# Fitting a minibinder to a response regulator's receiver domain

The surface this binder covers runs across the strands of a response regulator's CheY-like receiver domain and onto the flanking helices. Much of it is hydrophobic, with charged patches alongside. The 63-residue minibinder meets it with two strands and a helix.

Target sequence: MNLDEMEILLVEDNPTDAELTMRALKRKNLANRLVWVKDGAEALDFIYAQGQFQDRDPADLPHLILLDLRMPKVDGLEVLKKIKANERTRKIPVVVLTSSQQDKDVVESYKLGVNSYVSKPVEFDEFIDAVSTLGLYWMLINKPP

Starting binder: LKKKVFILFELGDEANEFEIDIPVDGDSEEDEKKVRRVVRELLALVVEFVLGLIKIQRERERQ

This is the structural model for those sequences.
């Protein structure tokens, strides 16, 4: 299965931020199976094949959930809580975006009960270094003293 | 001034994060737009990496 065949669920209530995310993913050819939902209720309906998504196969789970909490969003934390409490869905990989330290602490508390889906690869430290270096480089070239 | 953004994901039995400090001169509307754009580009890099790991794991399970 190629990366462009993987289903991504984007949970984002701000349409401008959703558009920025979708554009960034499209540039990487990762938007072929991208589904955007605008709130936690729609996200849960998608994941559990309910409501407007009742025609989905309940065993057909997204490969990755992107959960944007950058703006204060109680619905986003409720989605995470429900996913992690359900044995069938707790292993779905979730990437969370937030600018709140309190949200970060809450998200990390839920991860203590989740078994891994992927072993940490040898390349993980190199990736961490590359992303950190890119962030530092961006700071240097964007904000001269 | 810096703004902090966290990208959090679970890999193995460990929590993983990127803490991103984005320098801005203030809280102007233009500064907020720049931060939003930069953060989404970094998020896309993380997504690509995580999807790559998912692919590898699924291939190992198929043998």

Every structure here is a computational prediction, and every outcome is calculated from the modelled interface rather than measured. Each candidate is built on the working design, meaning the best so far, and compared with it. Mutations always refer to the binder.

## The strand edge and the acidic patch

For the p.Phe6Gln/p.Pro23Trp candidate, predicted affinity falls relative to the starting design. On the binder's first strand, Phe6 makes a backbone hydrogen bond with target Thr98 and lies against Ser99, Gln101 and Lys104. Glutamine keeps only Lys104. On the second strand, tryptophan loses the proline's contact with target Met139, and the binder repositions. Either loss could be responsible.

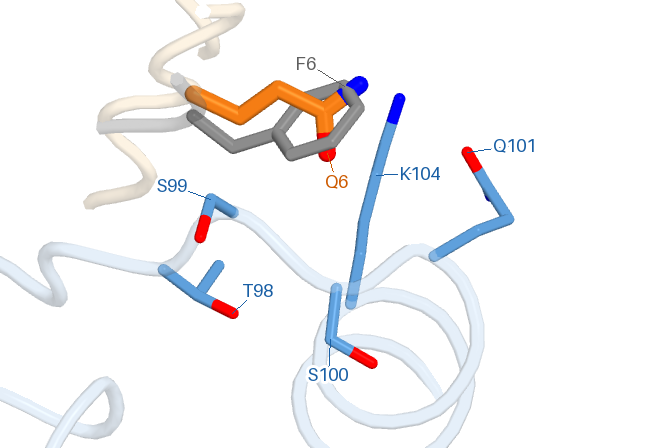
The p.Phe6Gln site near target Thr98, Gln101 and Lys104, with the old side chain gray, the new one orange and target residues blue. These views use one predicted model apiece and draw its polar contacts as dashes; the text goes by what most predictions agree on, which may be fewer bonds.

Think of p.Glu17Tyr/p.Arg40Phe as a downgrade to predicted binding. Arg40, on the binder's helix, forms salt bridges with target Glu12, Asp17 and Asp68. Phenylalanine still reaches that patch but cannot balance its charge. Second-strand Tyr17 also trades a salt bridge with target Lys104 for contact with Lys111, and the binder moves. Lost charge pairing is a plausible cause, though neither mutation is isolated.

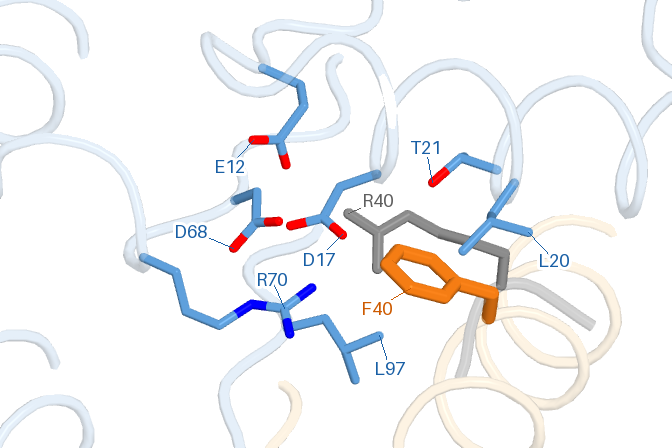
The p.Arg40Phe site among target Glu12, Asp17, Asp68 and Arg70.

Candidate p.Val5Ile/p.Val38Leu has a predicted affinity similar to the working design's. First-strand Ile5 only grazes target Leu97, which valine rests against, while helix residue Leu38 keeps the contact with target Trp138. Both swaps preserve aliphatic character. Ties like this are not carried forward.

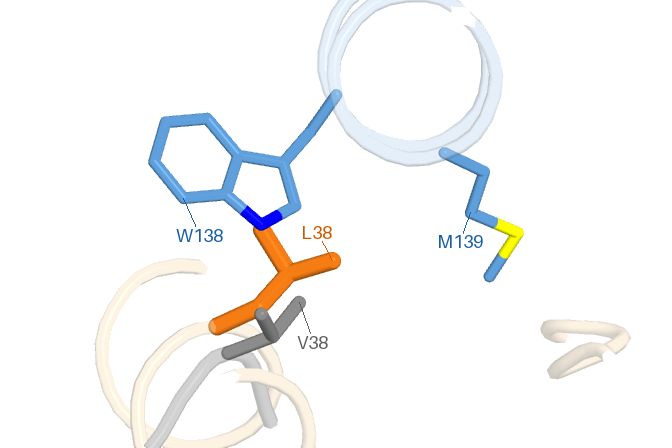
The p.Val38Leu site beside target Trp138 and Met139.

The p.Ala44Leu candidate is predicted to bind less avidly than the working design. The binder's helix brings Ala44 against target Ala24 and Lys28. Leucine adds target Leu25, but the binder shifts and its first strand loses several contacts. I read this as a close approach between helices with little room for bulk.

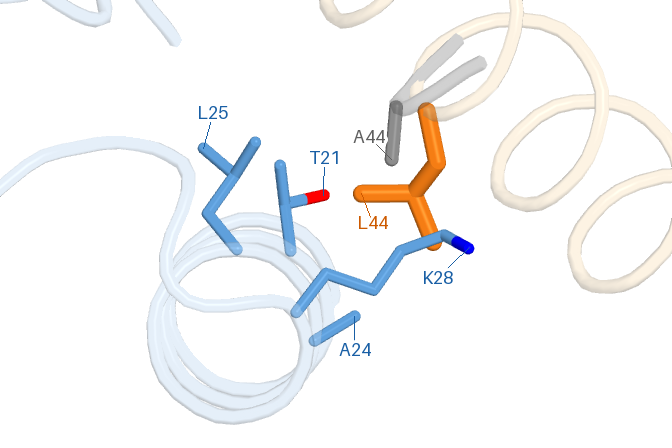
The p.Ala44Leu site facing target Ala24, Leu25 and Lys28.

With p.Arg36Lys/p.Val50Ser, both on the helix, computed affinity stays level. Lysine preserves the salt bridge to target Asp17, and serine replaces a valine that only brushes target Leu64 and Val95. The binder settles differently, but keeping the charge and altering a marginal contact apparently cost little.

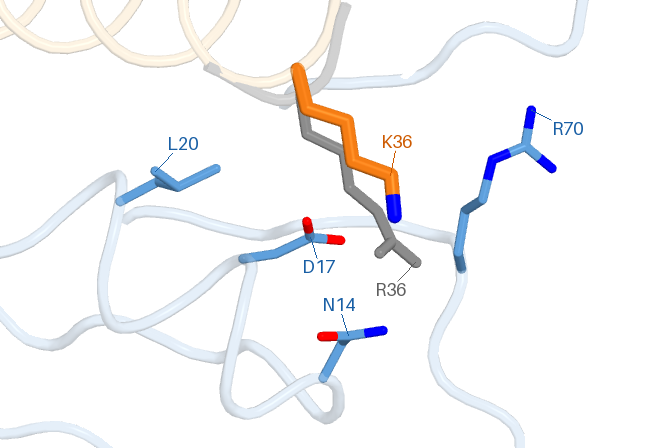
The p.Arg36Lys site near target Asn14, Asp17 and Arg70.

## The binder's strands and the hydrophobic centre

Think of p.Asn16Gly as an upgrade to predicted binding. Second-strand Asn16 rests on target Phe124, whereas glycine merely skims Tyr117. The binder rearranges, its Glu10 gaining a backbone hydrogen bond with target Val94 and its Leu11 meeting target Pro93. Glycine's flexibility may let the strands seat better, although both contacts also appear in the previous, neutral candidate and cannot be the whole explanation. This becomes the working design, so some contacts differ from here on.

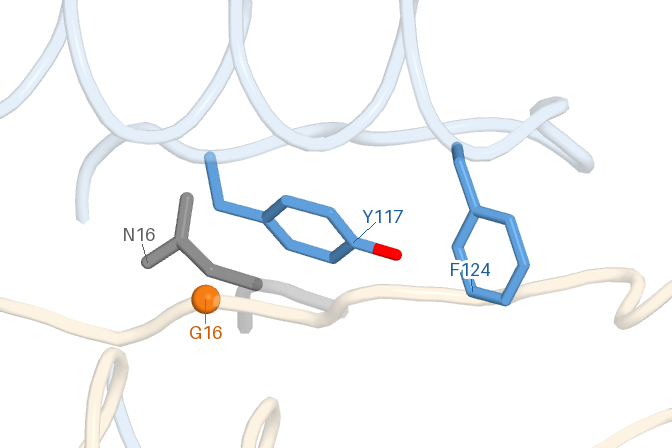
The p.Asn16Gly site with target Tyr117 and Phe124.

Candidate p.Leu8Met/p.Phe49Tyr comes out similar to the new working design in predicted affinity. First-strand Met8 retains the backbone bond to target Val96 and the contact with Lys104, exchanging Glu108 for Val107. On the helix, Tyr49 gives up phenylalanine's contact with target Leu134, with no evident net penalty.

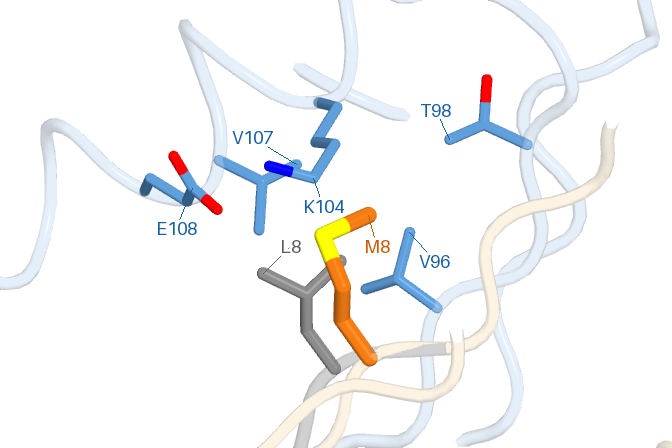
The p.Leu8Met site near target Val96, Lys104, Val107 and Glu108.

The p.Leu43Trp candidate is expected to bind less tightly than the working design. Binder Leu43 projects from the helix onto target Leu66 and Leu97. Tryptophan keeps both and also reaches target Leu10, Thr21, Leu67, Asp68 and Val95. Touching more need not mean fitting better: the ring probably crowds this site, including the acidic Asp68.

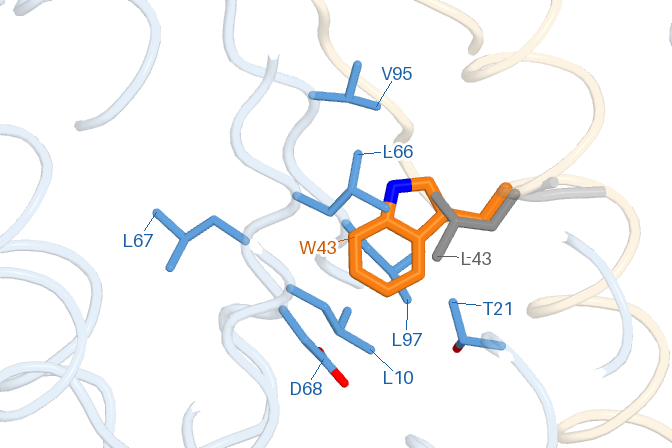
The p.Leu43Trp site among target Leu66, Asp68, Val95 and Leu97.

For p.Leu51Glu/p.Leu53Val, predicted affinity drops. Late in the binder's helix, Leu51 nestles among target Leu3, Met6, Leu30 and Leu64. Glutamate keeps only Met6 and Leu30 and brings a charge into greasy surroundings. The shorter Val53 also loses leucine's hold on target Trp138. Both changes plausibly weaken hydrophobic packing.

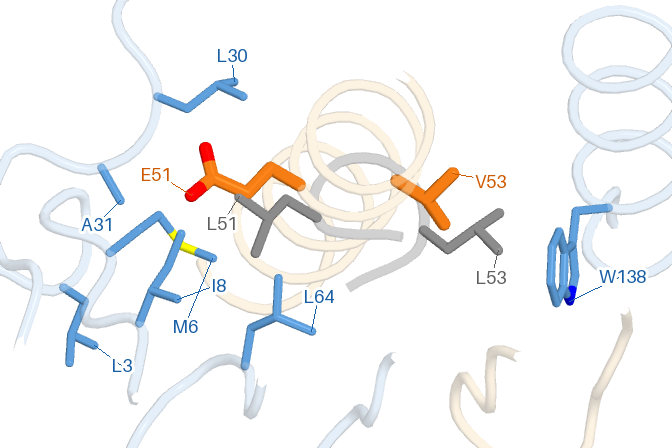
The p.Leu51Glu/p.Leu53Val sites with target Leu3, Met6, Leu30, Leu64 and Trp138.

Treat p.Phe9Ile as neutral for predicted binding. First-strand Phe9 leans on target Val95, while isoleucine makes only glancing contact with Val94, Val95 and Lys111. That suggests the phenyl ring's packing is dispensable here.

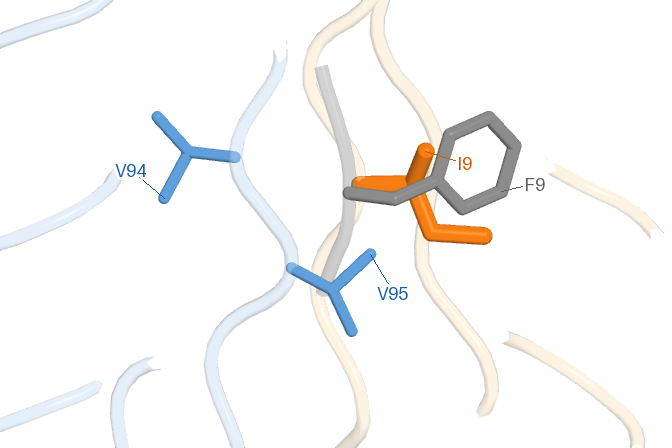
The p.Phe9Ile site beside target Val94 and Val95.

Candidate p.Phe9Gln/p.Val39Ser has far lower predicted affinity than the working design. Binder Gln9 meets target Pro93 instead of Val95, and helix residue Ser39 nearly loses valine's contact with target Leu97. The binder is displaced, and its Phe6 loses the backbone bond to target Thr98. Making two hydrophobic contacts polar may unseat the strand, but their shares cannot be separated.

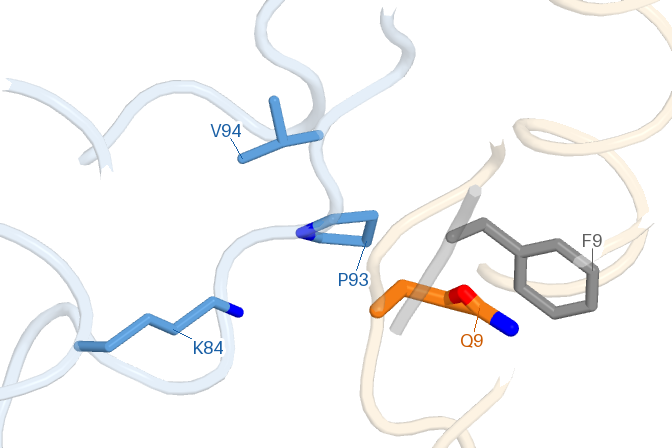
The p.Phe9Gln site near target Lys84, Pro93 and Val94, with the old binder laid onto the new pose.

The p.Ala44Lys/p.Ile56Gln candidate is predicted to bind far less avidly. On the helix, Lys44 still meets target Ala24 and Lys28, placing like charges together, while Gln56 drops isoleucine's contacts with target Trp138 and Asn142. Salt bridges from binder Arg40 to target Asp68 and from binder Glu41 to target Arg27 also disappear. Crowding at position 44 would fit the leucine result, though position 56 may contribute too.

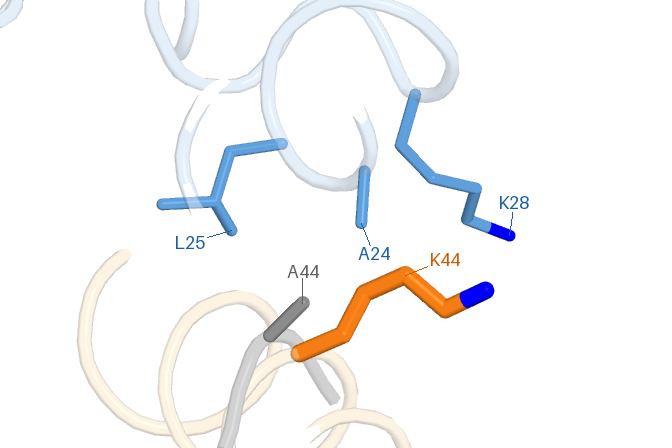
The p.Ala44Lys site against target Ala24, Leu25 and Lys28.

## Where binder and target strands pair

For p.Phe9Trp/p.Glu17Thr, predicted affinity rises. Binder Trp9 exchanges packing against target Val95 for a backbone hydrogen bond to Lys111. Binder Glu17 has a salt bridge with target Lys104 but sits near the like-charged Glu108. Threonine gives up the bridge, hydrogen bonds to Glu108, and pairs its backbone with target Val118 and Lys120 instead of Ser119. Relieved repulsion and threonine's liking for strands could explain the gain, but neither mutation is tested alone. Both join Gly16 in the working design.

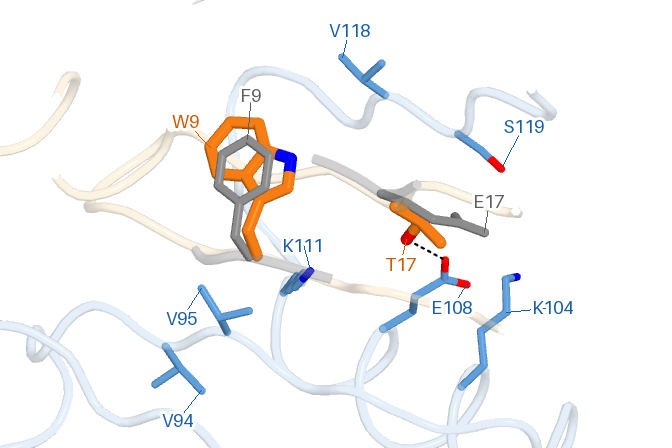
The p.Phe9Trp/p.Glu17Thr sites with target Val95, Lys104, Glu108, Lys111 and Val118.

Count p.Glu10Trp/p.Thr17Tyr as a downgrade in modelled binding. First-strand Trp10 gains hydrophobic neighbours, including target Leu80, Val96 and Val107, but sacrifices the salt bridge to Lys84. Binder Tyr17 reaches target Lys104, Tyr117 and Ser119 while losing the bonds to Glu108 and Lys120. The added packing seemingly fails to repay the lost polar interactions.

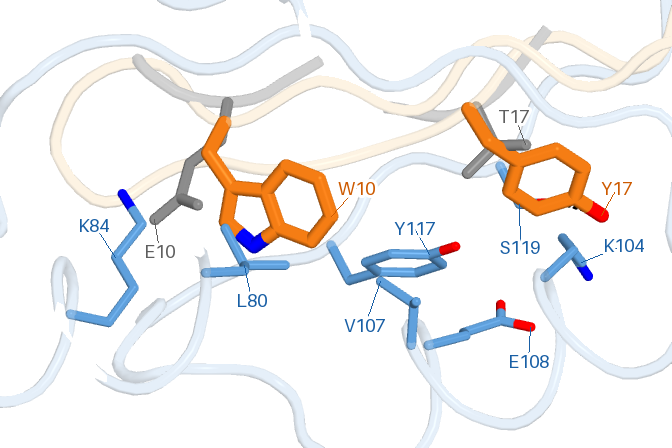
The p.Glu10Trp/p.Thr17Tyr sites with target Leu80, Lys84, Glu108 and Tyr117.

Candidate p.Ile20Phe is similar to the working design in computed affinity. Second-strand Ile20 touches target Phe127, whereas phenylalanine finds no lasting partner. Binder Glu19 also loses its backbone bond to target Val122. The contacts do not explain why these losses are tolerated.

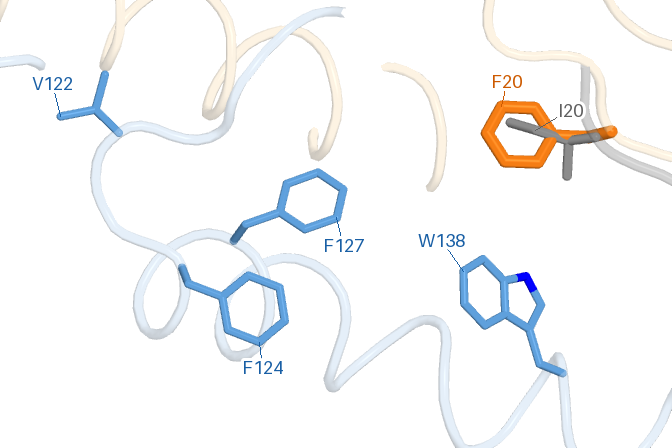
The p.Ile20Phe site near target Val122, Phe124 and Phe127.

## Along the helix and the first strand

The p.Val47Met/p.Gly52Met candidate is expected to bind about as well as the working design. On the helix, Met47 keeps valine's contacts with target Leu25, Leu64 and Leu66 and adds Ile8 and Val95. Binder position 52 hardly reaches target Leu3 either way. Valine may already fill this hydrophobic site adequately.

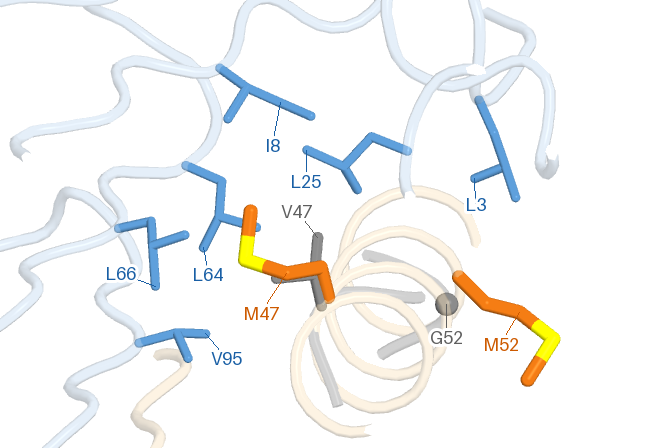
The p.Val47Met/p.Gly52Met sites with target Leu3, Ile8, Leu25, Leu64 and Leu66.

With p.Phe6Tyr, predicted affinity holds level. Tyrosine preserves the backbone bond to target Thr98 and all the neighbouring packing, adding a hydrogen bond to Gln101. The shared ring probably does the work, with the new bond perhaps only replacing one to water.

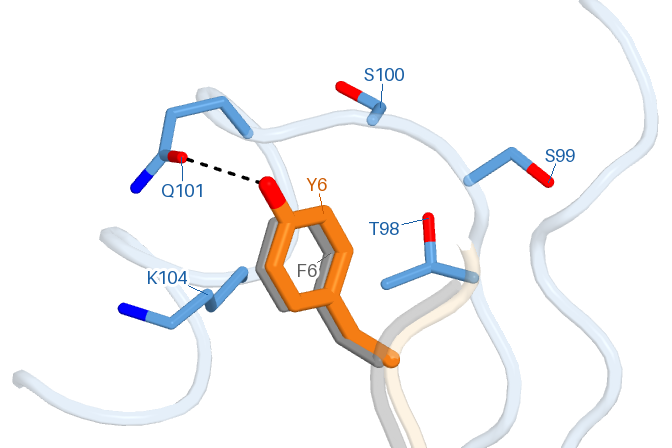
The p.Phe6Tyr site against target Thr98, Ser99, Ser100, Gln101 and Lys104.

Think of p.Glu10Met/p.Glu41Tyr as neutral for predicted binding. Binder Met10 loses the salt bridge to target Lys84, keeps the backbone bond to Val94, and lies against Leu80 and Lys111. On the helix, Glu41 only skirts target Ala24 and Arg27, while tyrosine reaches Ile128. New packing may offset the missing bridge.

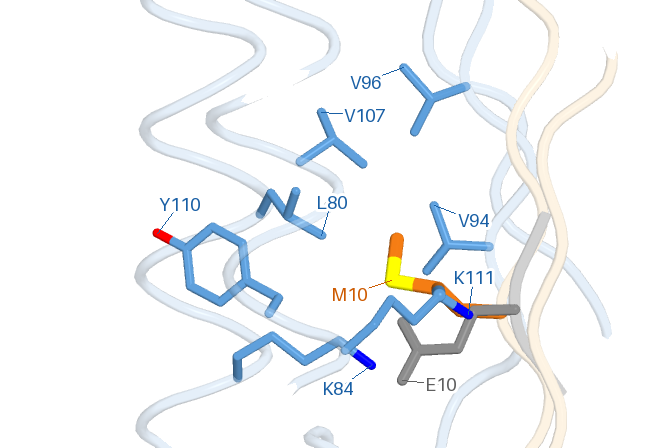
The p.Glu10Met site among target Leu80, Lys84, Val94 and Lys111.

Candidate p.Arg58Glu shows similar predicted affinity to the working design. Near the end of the binder's helix, arginine has only slight contact with target Met1 and His63, and glutamate brushes those and Met6. The position appears too peripheral for charge reversal to matter.

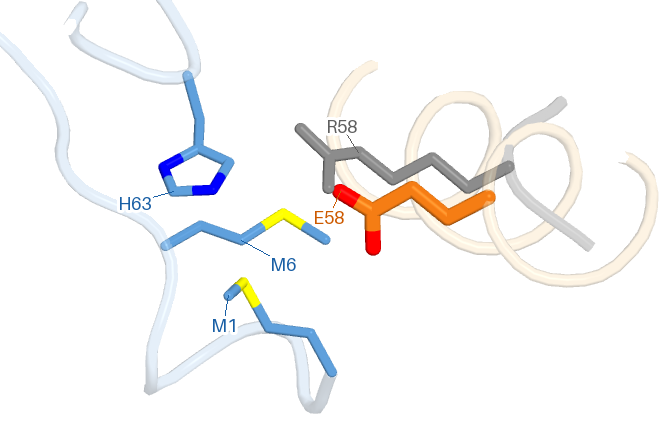
The p.Arg58Glu site near target Met1, Met6 and His63.

## The interface as a whole

The best design in the series carries p.Phe9Trp/p.Asn16Gly/p.Glu17Thr. Its predicted binding is far better than the starting design's, and its interface is modelled with confidence.

Final binder: LKKKVFILWELGDEAGTFEIDIPVDGDSEEDEKKVRRVVRELLALVVEFVLGLIKIQRERERQ

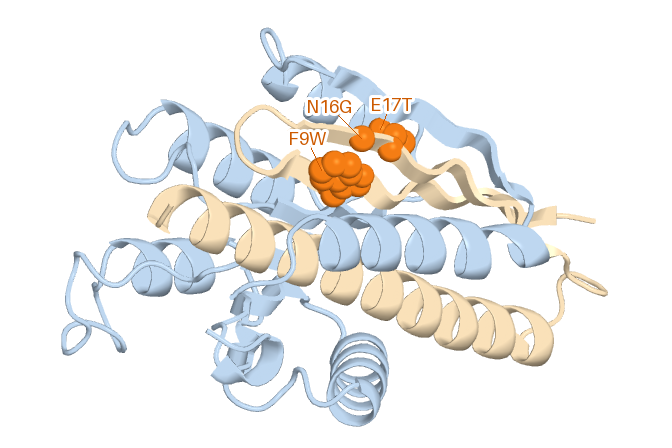
The whole final complex, with the target pale blue, the binder pale orange and side chains that differ from the start as orange spheres.

The predictions favor a binder whose strands pair with the target's backbone. Binder positions 6, 8 and 10 bond to target Thr98, Val96 and Val94, while positions 15, 17 and 19 follow target Ser116 through Val122. On the binder, the favored choices are an aromatic ring at 6, leucine or methionine at 8, glycine at 16, and tryptophan at 9 together with threonine at 17.

Along the binder's helix, they favor Arg40 at the acidic patch, a positive residue at 36 and a small alanine at 44. Medium-sized hydrophobic side chains suit 39, 43, 47 and 51, facing target residues such as Leu97, Leu66 and Leu64, and the best design also keeps 53 and 56 hydrophobic.

The clearest things to avoid are tryptophan at binder position 43 and added bulk at 44. Paired mutations also argue, less directly, against tyrosine at 17, removing Arg40, and putting polar side chains on the hydrophobic contacts. Across these predictions, backbone pairing and a comfortable fit appear to count for more than reaching extra target residues.